Designing a nanobody against a bacterial helix-hairpin-helix protein

The surface covered by this nanobody was a patch of helices and loops on a bacterial helix-hairpin-helix domain-containing protein. It combined nonpolar side chains, including a tryptophan and a leucine, with polar and charged ones. All structures and binding effects described here, however plausible, were computed rather than measured.

Target sequence: MHTISGRRNHRGAVKAKRSRPPEELQNIPGVGPSLARDLTDLGYDRVSQLRGSDPEQMYQKLCALRGEHIDRCVLYVFRCAVYFAGNSVHDPELLKWWNWKDAK

Starting nanobody, numbered sequentially rather than by an antibody scheme: EVQLLESGGGLVQPGGSLRLSCAASGRTSGIFSMGWFRQAPGKGREFVATIIVIPGKTYYGDSVKGRFTISRDNSKNTAYLQMNSLRAEDTAVYYCAASTGYSIYTRSAEDYNYWGQGTQVTVSS

This is the structural model for those sequences.
């Protein structure tokens, strides 16, 4: 994990502010460093914590947290992410985050 | 809470067709998938078909693949099961089921949170 959630080195090494988002979250399809940081800001440190989450709520909370409208493809990535986290065996088509766009 | 109401069951001759409907009501916005299971006398529930609401991906049990088609009208929150080329072995009570919360694996009955009351399909000459 983590975090790296435990926040900082205490042993006299050069103290660097941890700006890297958790590497585990970047295993999620479509999640790079920026979205991993977004997920951390929403309270997710590990993939397993996404299980059972509501992607619409995740998206709305992120918009509120940033104080702006965020591109809707982020919602599609969140749908894919919750599916990814909730299943040990995956349909390859459902790992393509763009397939989670709104139905017509 | 979601309520599911099946309709369209009945008596049909071998080779015939039926279309089952499952109307969802209540808090339907959280539905991840809708599907059909069936239970013949003396048997456990068998997976028939499921549709994931977004992105509309469908899955079928091996015994019905090529003969049955699941679809959904999102505006009506209704899933349909078109059953063609019916056989005596398709005789069963058919149950509609719905899953919420983007749960795992949609082919297993344990993955479904809500169930209808069932509709009888009888295929008999």
């Amino acid at each position: 994990m983590h975090t790296i959630s435990g926040r900082r080195n205490h042993r006299g090494a050069v103290k660097a502010k941890r700006s890297r988002p958790p590497e585990e979250l970047q295993n999620i399809p479509g999640v790079g460093p920026s979205l991993a940081r977004d997920l951390t800001d929403l309270g997710y440190d590990r993939v397993s914590q996404l299980r059972g989450s509501d992607p619409e709520q995740m998206y709305q909370k992120l918009c509120a947290l940033r104080g702006e409208h965020i591109d809707r493809c982020v919602l599609y990535v969140f749908r894919c992410a919750v599916y990814f986290a909730g299943n040990s065996v995956h349909d390859p088509e459902l790992l393509k985050w763009w397939n989670w766009k709104d139905a017509k | 809470e979601v309520q599911l109401l099946e309709s369209g069951g009945g008596l049909v001759q071998p080779g015939g067709s039926l279309r089952l409907s499952c109307a969802a009501s209540g808090r339907t916005s959280g539905i991840f998938s809708m599907g059909w299971f069936r239970q013949a006398p003396g048997k456990g529930r068998e997976f028939v078909a499921t549709i994931i609401v977004i992105p509309g991906k469908t899955y079928y049990g091996d015994s019905v693949k090529g003969r049955f088609t699941i679809s959904r009208d999102n505006s009506k929150n209704t899933a349909y099961l078109q059953m063609n080329s019916l056989r005596a072995e398709d005789t069963a009570v058919y149950y509609c089921a719905a899953s919420t919360g983007y749960s795992i694996y949609t082919r297993s009955a344990e993955d479904y949170n809500y169930w209808g009351q069932g509709t009888q399909v009888t295929v008999s000459s």

At the start, the binder's CDR1 touched target Trp100, CDR2 reached target Asp91, Leu94, Asn99 and Trp100, and CDR3 lay against target Pro55, Val82, Gly86, Asn87 and Trp100. Each step was compared with the baseline, the best design up to that point.

Step 1 made the change P55V in CDR2, where the binder's proline rested on target Leu94, Asn99 and Trp100. In this variant the predicted hold on the target was stronger, and it became the baseline. Valine kept only the Trp100 contact, while binder Ile54 left Trp100 and formed a backbone-to-backbone hydrogen bond with target Ala103. Removing the proline ring may have freed the loop to settle differently.

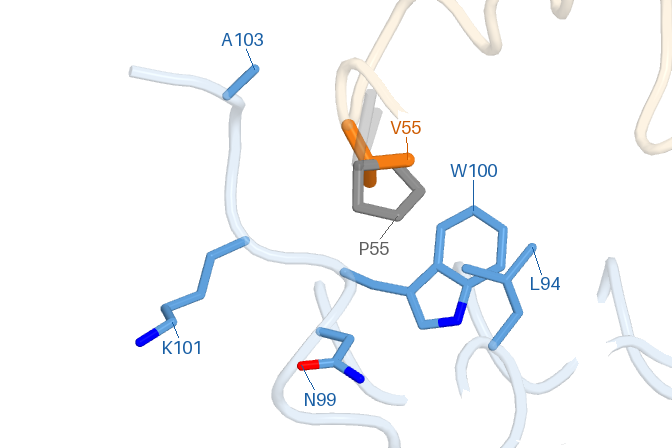
P55V near target Leu94, Asn99 and Trp100, with the old side chain gray, the new one orange and target residues blue. These views use one predicted model apiece and draw its polar contacts as dashes; the text counts only contacts that most of the models share.

Step 2 tried G56I/Y59R in CDR2. Binder Gly56 grazed target Ala103, and binder Tyr59 lay against target Asp91 and hydrogen-bonded to it. The pair was predicted to make a looser binder and was dropped. No reliable pose emerged, so contacts could not explain the loss.

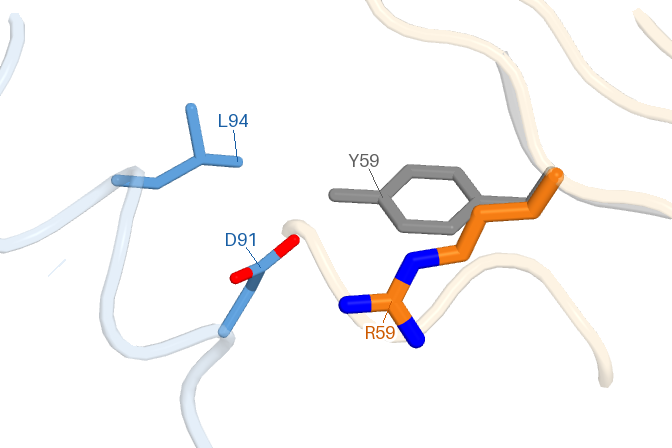
Y59R near target Asp91 and Leu94, with the variant laid onto the earlier pose.

Step 3 tried Y102V/I104L in CDR3. Binder Tyr102 sat against target Pro55, Arg79, Val82 and Trp100, and binder Ile104 against target Gly86 and Asn87. Computed binding was far weaker, and the baseline stood. The variant could not be placed with confidence. Valine probably could not fill the space of an aromatic ring, though the two changes were not separated.

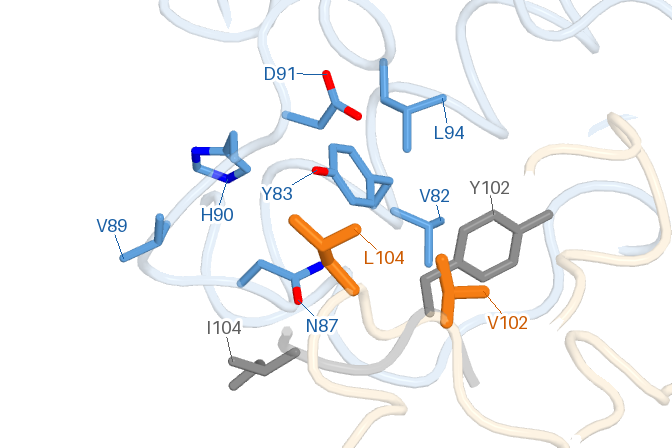
Y102V/I104L near target Val82, Tyr83 and Asn87.

Step 4 tried I54M/S103Y. Binder Ile54 touched target Arg79 and bonded to target Ala103, while binder Ser103 had a backbone hydrogen bond with target Asn87. The prediction came out worse, and neither change was kept. Methionine retained the Arg79 contact, tyrosine retained the Asn87 bond, and binder Val55 gained target Leu94 and Asn99. The Ala103 bond disappeared, which may have outweighed those gains.

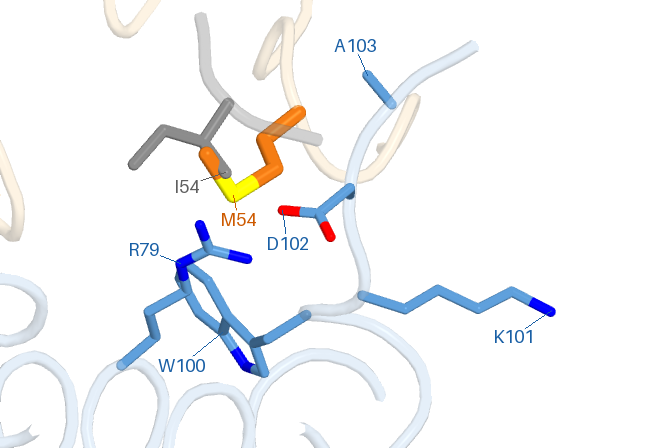
I54M near target Arg79, Trp100 and Ala103.

Step 5 tried G30S/I104G. Binder Gly30 in CDR1 had no lasting contact, whereas binder Ile104 leaned on target Gly86 and Asn87. The variant was modelled as an improved binder and became the baseline. Neither new residue touched the target steadily, leaving the gain unexplained by contacts. Glycine may have let CDR3 adopt a more comfortable backbone shape.

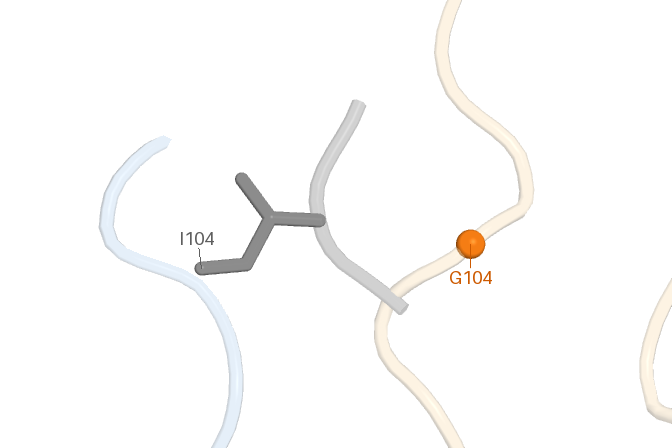
I104G, with the old binder laid onto the new pose and no target residue near enough to draw.

Step 6 tried Y59I, replacing the tyrosine that touched and hydrogen-bonded to target Asp91. The predicted hold was weaker, so tyrosine stayed. Isoleucine only brushed Asp91, although binder Ile52 gained target Leu94 and binder Lys57 gained a salt bridge to target Glu93. A nonpolar side chain cannot donate a hydrogen bond to a carboxylate, which probably accounted for the loss.

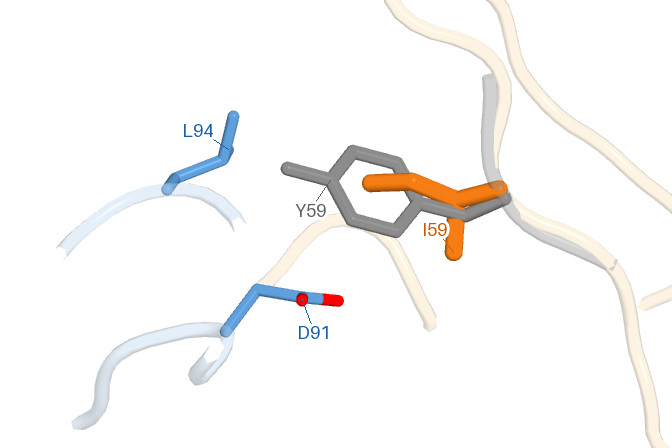
Y59I near target Asp91 and Leu94, with the old binder laid onto the new pose.

Step 7 tried I54H, at the isoleucine that touched target Arg79 and shared a backbone bond with target Ala103. It was predicted to make a far looser binder and was set aside. Histidine lay against target Arg79 and Trp100, and binder Ile52 and Val55 added nonpolar contacts, but the Ala103 bond was gone. In this setting, the extra packing apparently did not compensate.

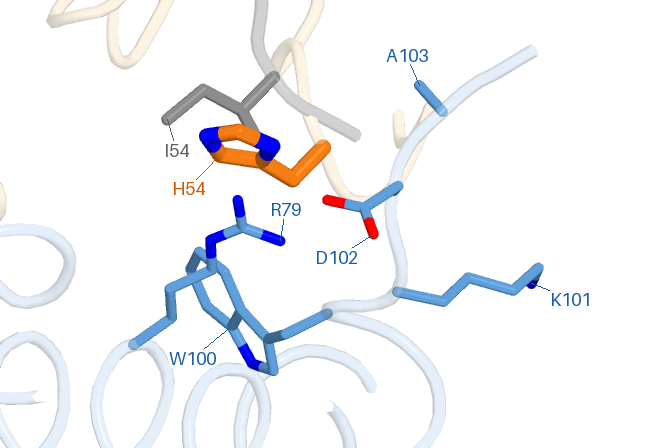
I54H near target Arg79, Trp100 and Ala103.

Step 8 tried Y59R/Y105V. Each tyrosine touched and hydrogen-bonded to a partner, Tyr59 to target Asp91 and Tyr105 in CDR3 to target Tyr83. Modelled binding was weaker, and the baseline was retained. Arginine formed a salt bridge with Asp91, while valine had no lasting contact. Either the charge pair was a poor substitute for tyrosine, or losing Tyr83 was costly here, or both.

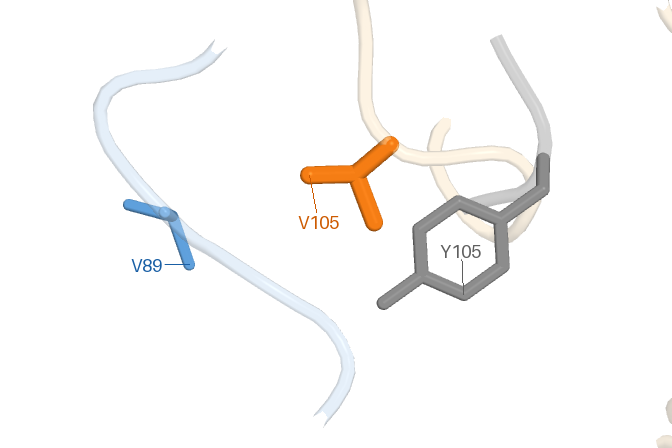
Y105V near target Val89, with the old binder laid onto the new pose.

Step 9 tried V53W/I54H/S103E/Y105M. In the binder, Val53 had no steady partner, Ile54 engaged target Arg79 and Ala103, Ser103 grazed target Gly86 and Asn87, and Tyr105 bonded to target Tyr83. The prediction came out better, and all four changes entered the baseline. Tryptophan brushed Ala103, histidine lay on target Arg79 and Trp100, and methionine made no lasting contact. Glutamate touched target Gly86 and Arg51, forming a salt bridge with the latter. Binder Phe32 also gained target Tyr83, and binder Ile52 gained target Leu94 and Trp100. Because I54H alone had been strongly unfavorable, its companions presumably offset or accommodated it, perhaps through the new salt bridge.

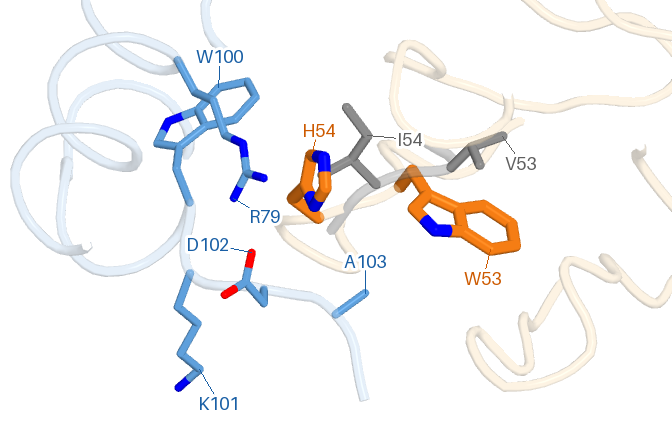
V53W/I54H near target Arg79, Trp100 and Ala103.

Step 10 tried G104R, where the binder's glycine now had a backbone hydrogen bond with target Asn87. The variant was modelled as a compromised binder and was discarded. Arginine merely grazed Asn87 and the bond was lost, suggesting that its long side chain disturbed the local backbone.

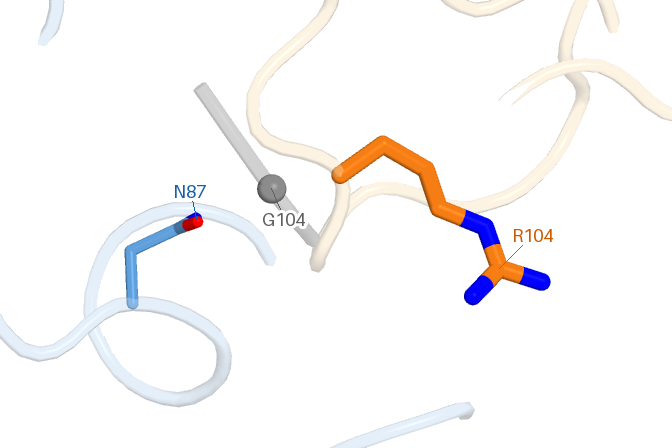
G104R beside target Asn87.

Step 11 tried E103G/G104S. Binder Glu103 touched target Gly86 and paired with target Arg51, and binder Gly104 bonded to target Asn87. The predicted hold was far weaker, so the baseline stood. Both new residues only skimmed the target. Losing the salt bridge and the backbone bond together probably loosened this stretch of CDR3.

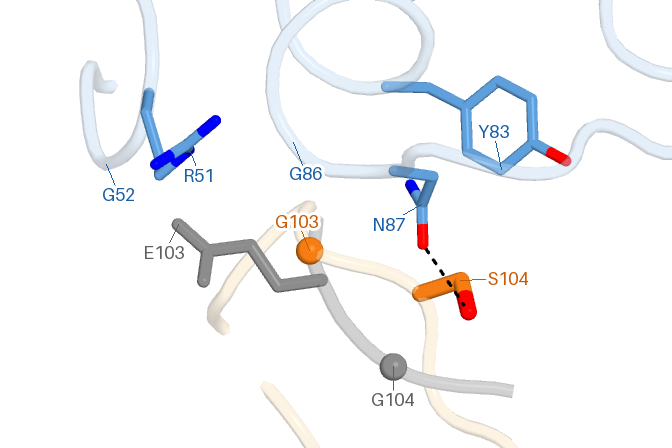
E103G/G104S near target Arg51, Gly86 and Asn87.

Step 12 tried F32I in CDR1, where phenylalanine rested on target Tyr83 and Trp100. The change was predicted to make a tighter binder and was carried forward. Isoleucine only brushed Trp100, but binder His54 gained a hydrogen bond to the backbone of target Lys101. The benefit may have been indirect, with a smaller side chain letting CDR2 seat better.

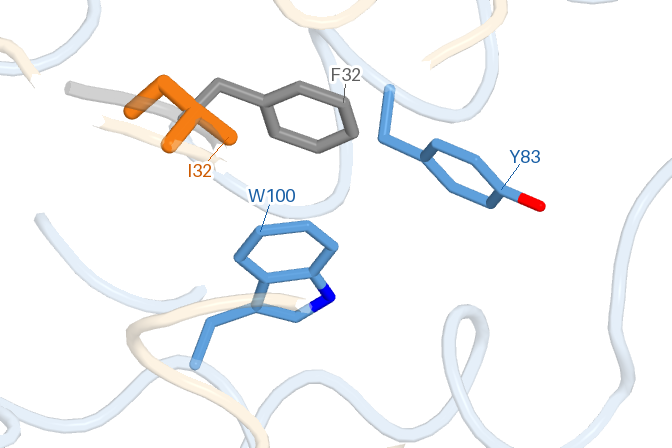
F32I near target Tyr83 and Trp100.

Step 13 tried K57H/G104H. Binder Lys57 formed a salt bridge with target Asp91, and binder Gly104 bonded to target Asn87. Computed binding was weaker, and both changes were dropped. Binder His57 hydrogen-bonded to Asp91 and touched target Glu93, while binder His104 had no steady partner. Replacing lysine's charge with a mostly neutral ring and losing the Asn87 bond could each have contributed.

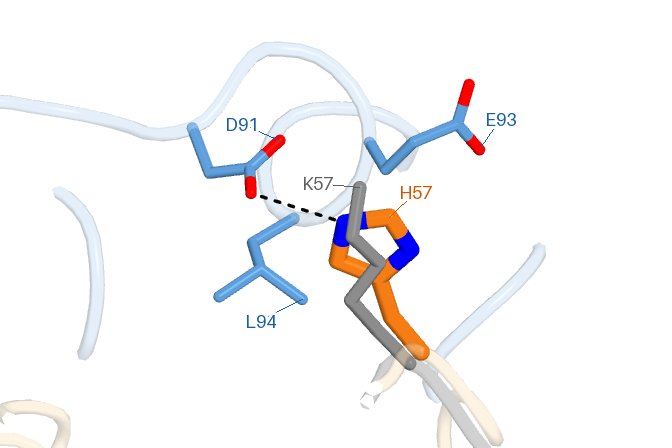
K57H near target Asp91, Glu93 and Leu94.

Step 14 tried Y102K. The binder's tyrosine lay among target Pro55, Arg79, Val82, Tyr83 and Trp100, with a backbone hydrogen bond to target Asn87. The prediction came out far worse, and tyrosine remained. No dependable pose was found, but lysine would lack the broad ring and bring positive charge near Arg79.

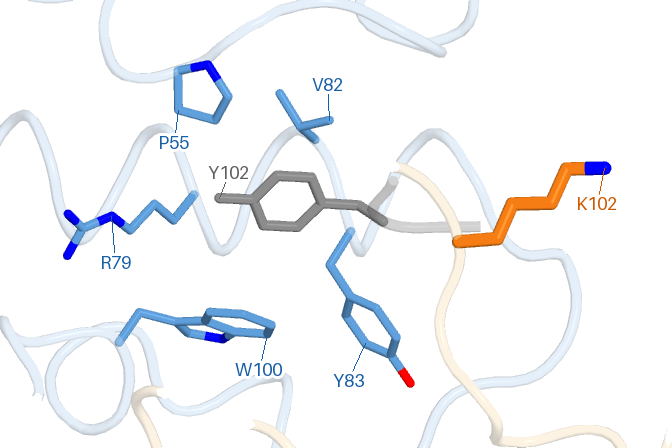
Y102K among target Pro55, Arg79, Val82, Tyr83 and Trp100, with the variant laid onto the earlier pose.

Step 15 tried H54I/V55P/E103S/G104I, restoring four starting residues. In CDR2, His54 engaged target Arg79, Trp100 and Lys101, and Val55 touched target Leu94, Asn99 and Trp100. In CDR3, Glu103 now bonded to the backbone of target Gly52 and touched target Gly86, and Gly104 bonded to target Asn87. The variant was modelled as a severely compromised binder and was not kept. All four restored residues still contacted the target, but the Lys101 and Gly52 bonds vanished, binder Ile52 lost target Leu94, and framework Asn74 lost target Ala103. The loops may have come to depend on these residues as a set.

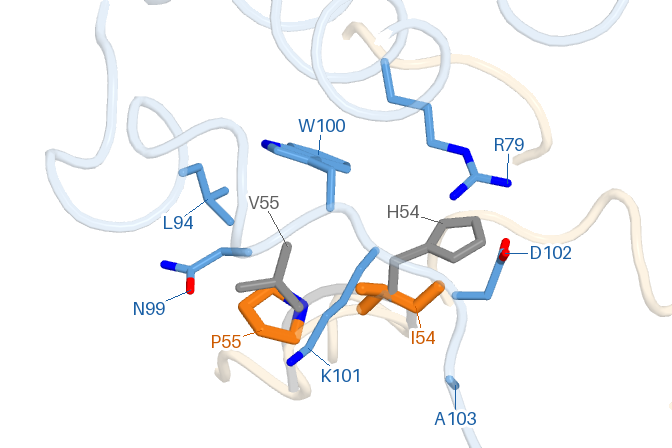
H54I/V55P near target Arg79, Leu94, Asn99 and Trp100.

Step 16 tried Y102E, at the tyrosine surrounded by target Pro55, Arg79, Val82, Tyr83 and Trp100. The predicted hold was far weaker, and the baseline stood. The variant could not be placed reliably. Since both charges fared badly, as had the valine-containing pair, loss of the aromatic ring was the likeliest common cause.

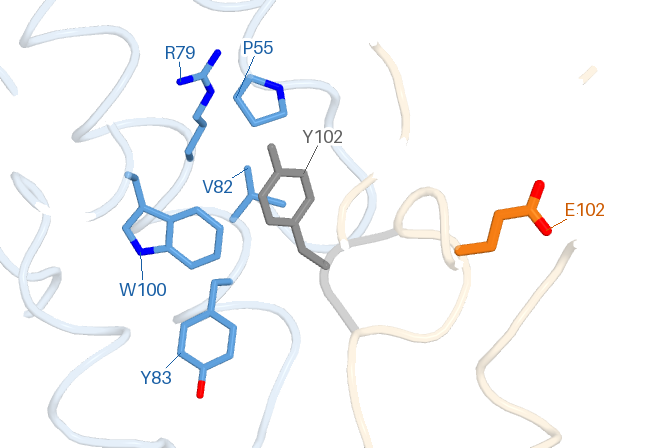
Y102E among target Pro55, Arg79, Val82, Tyr83 and Trp100, with the variant laid onto the earlier pose.

The best design overall came from step 12 and carried G30S/F32I/V53W/I54H/P55V/S103E/I104G/Y105M. It was predicted to bind far better than the starting nanobody, with a confidently modelled interface.

Final sequence: EVQLLESGGGLVQPGGSLRLSCAASGRTSSIISMGWFRQAPGKGREFVATIIWHVGKTYYGDSVKGRFTISRDNSKNTAYLQMNSLRAEDTAVYYCAASTGYEGMTRSAEDYNYWGQGTQVTVSS

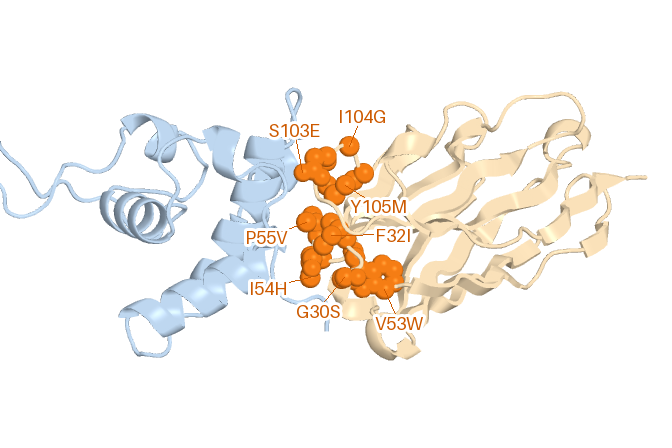
The whole final complex, with the target pale blue, the binder pale orange and side chains that differ from the start as orange spheres.

Against this target, the predictions favored an aromatic anchor at binder position 102, where tyrosine covered target Pro55, Arg79, Val82, Tyr83 and Trp100. Beside it they favored glutamate at 103, able to reach target Arg51 or the Gly52 backbone, and glycine at 104, bonding to target Asn87. In CDR2 they favored nonpolar Ile52 and Val55 over target Leu94 and Trp100, with positive Lys57 and hydrogen-bonding Tyr59 facing target Asp91. The support for binder Glu103 and Lys57 came from combined changes, and that for Ile52 from contacts alone. Binder His54 was favored only alongside other changes, and in that setting isoleucine was preferred to phenylalanine at binder position 32. The changes to avoid in the binder, by these predictions, were replacing the ring at 102, putting a long side chain at 104, removing the hydrogen bond donor at 59, and introducing histidine at 54 on its own.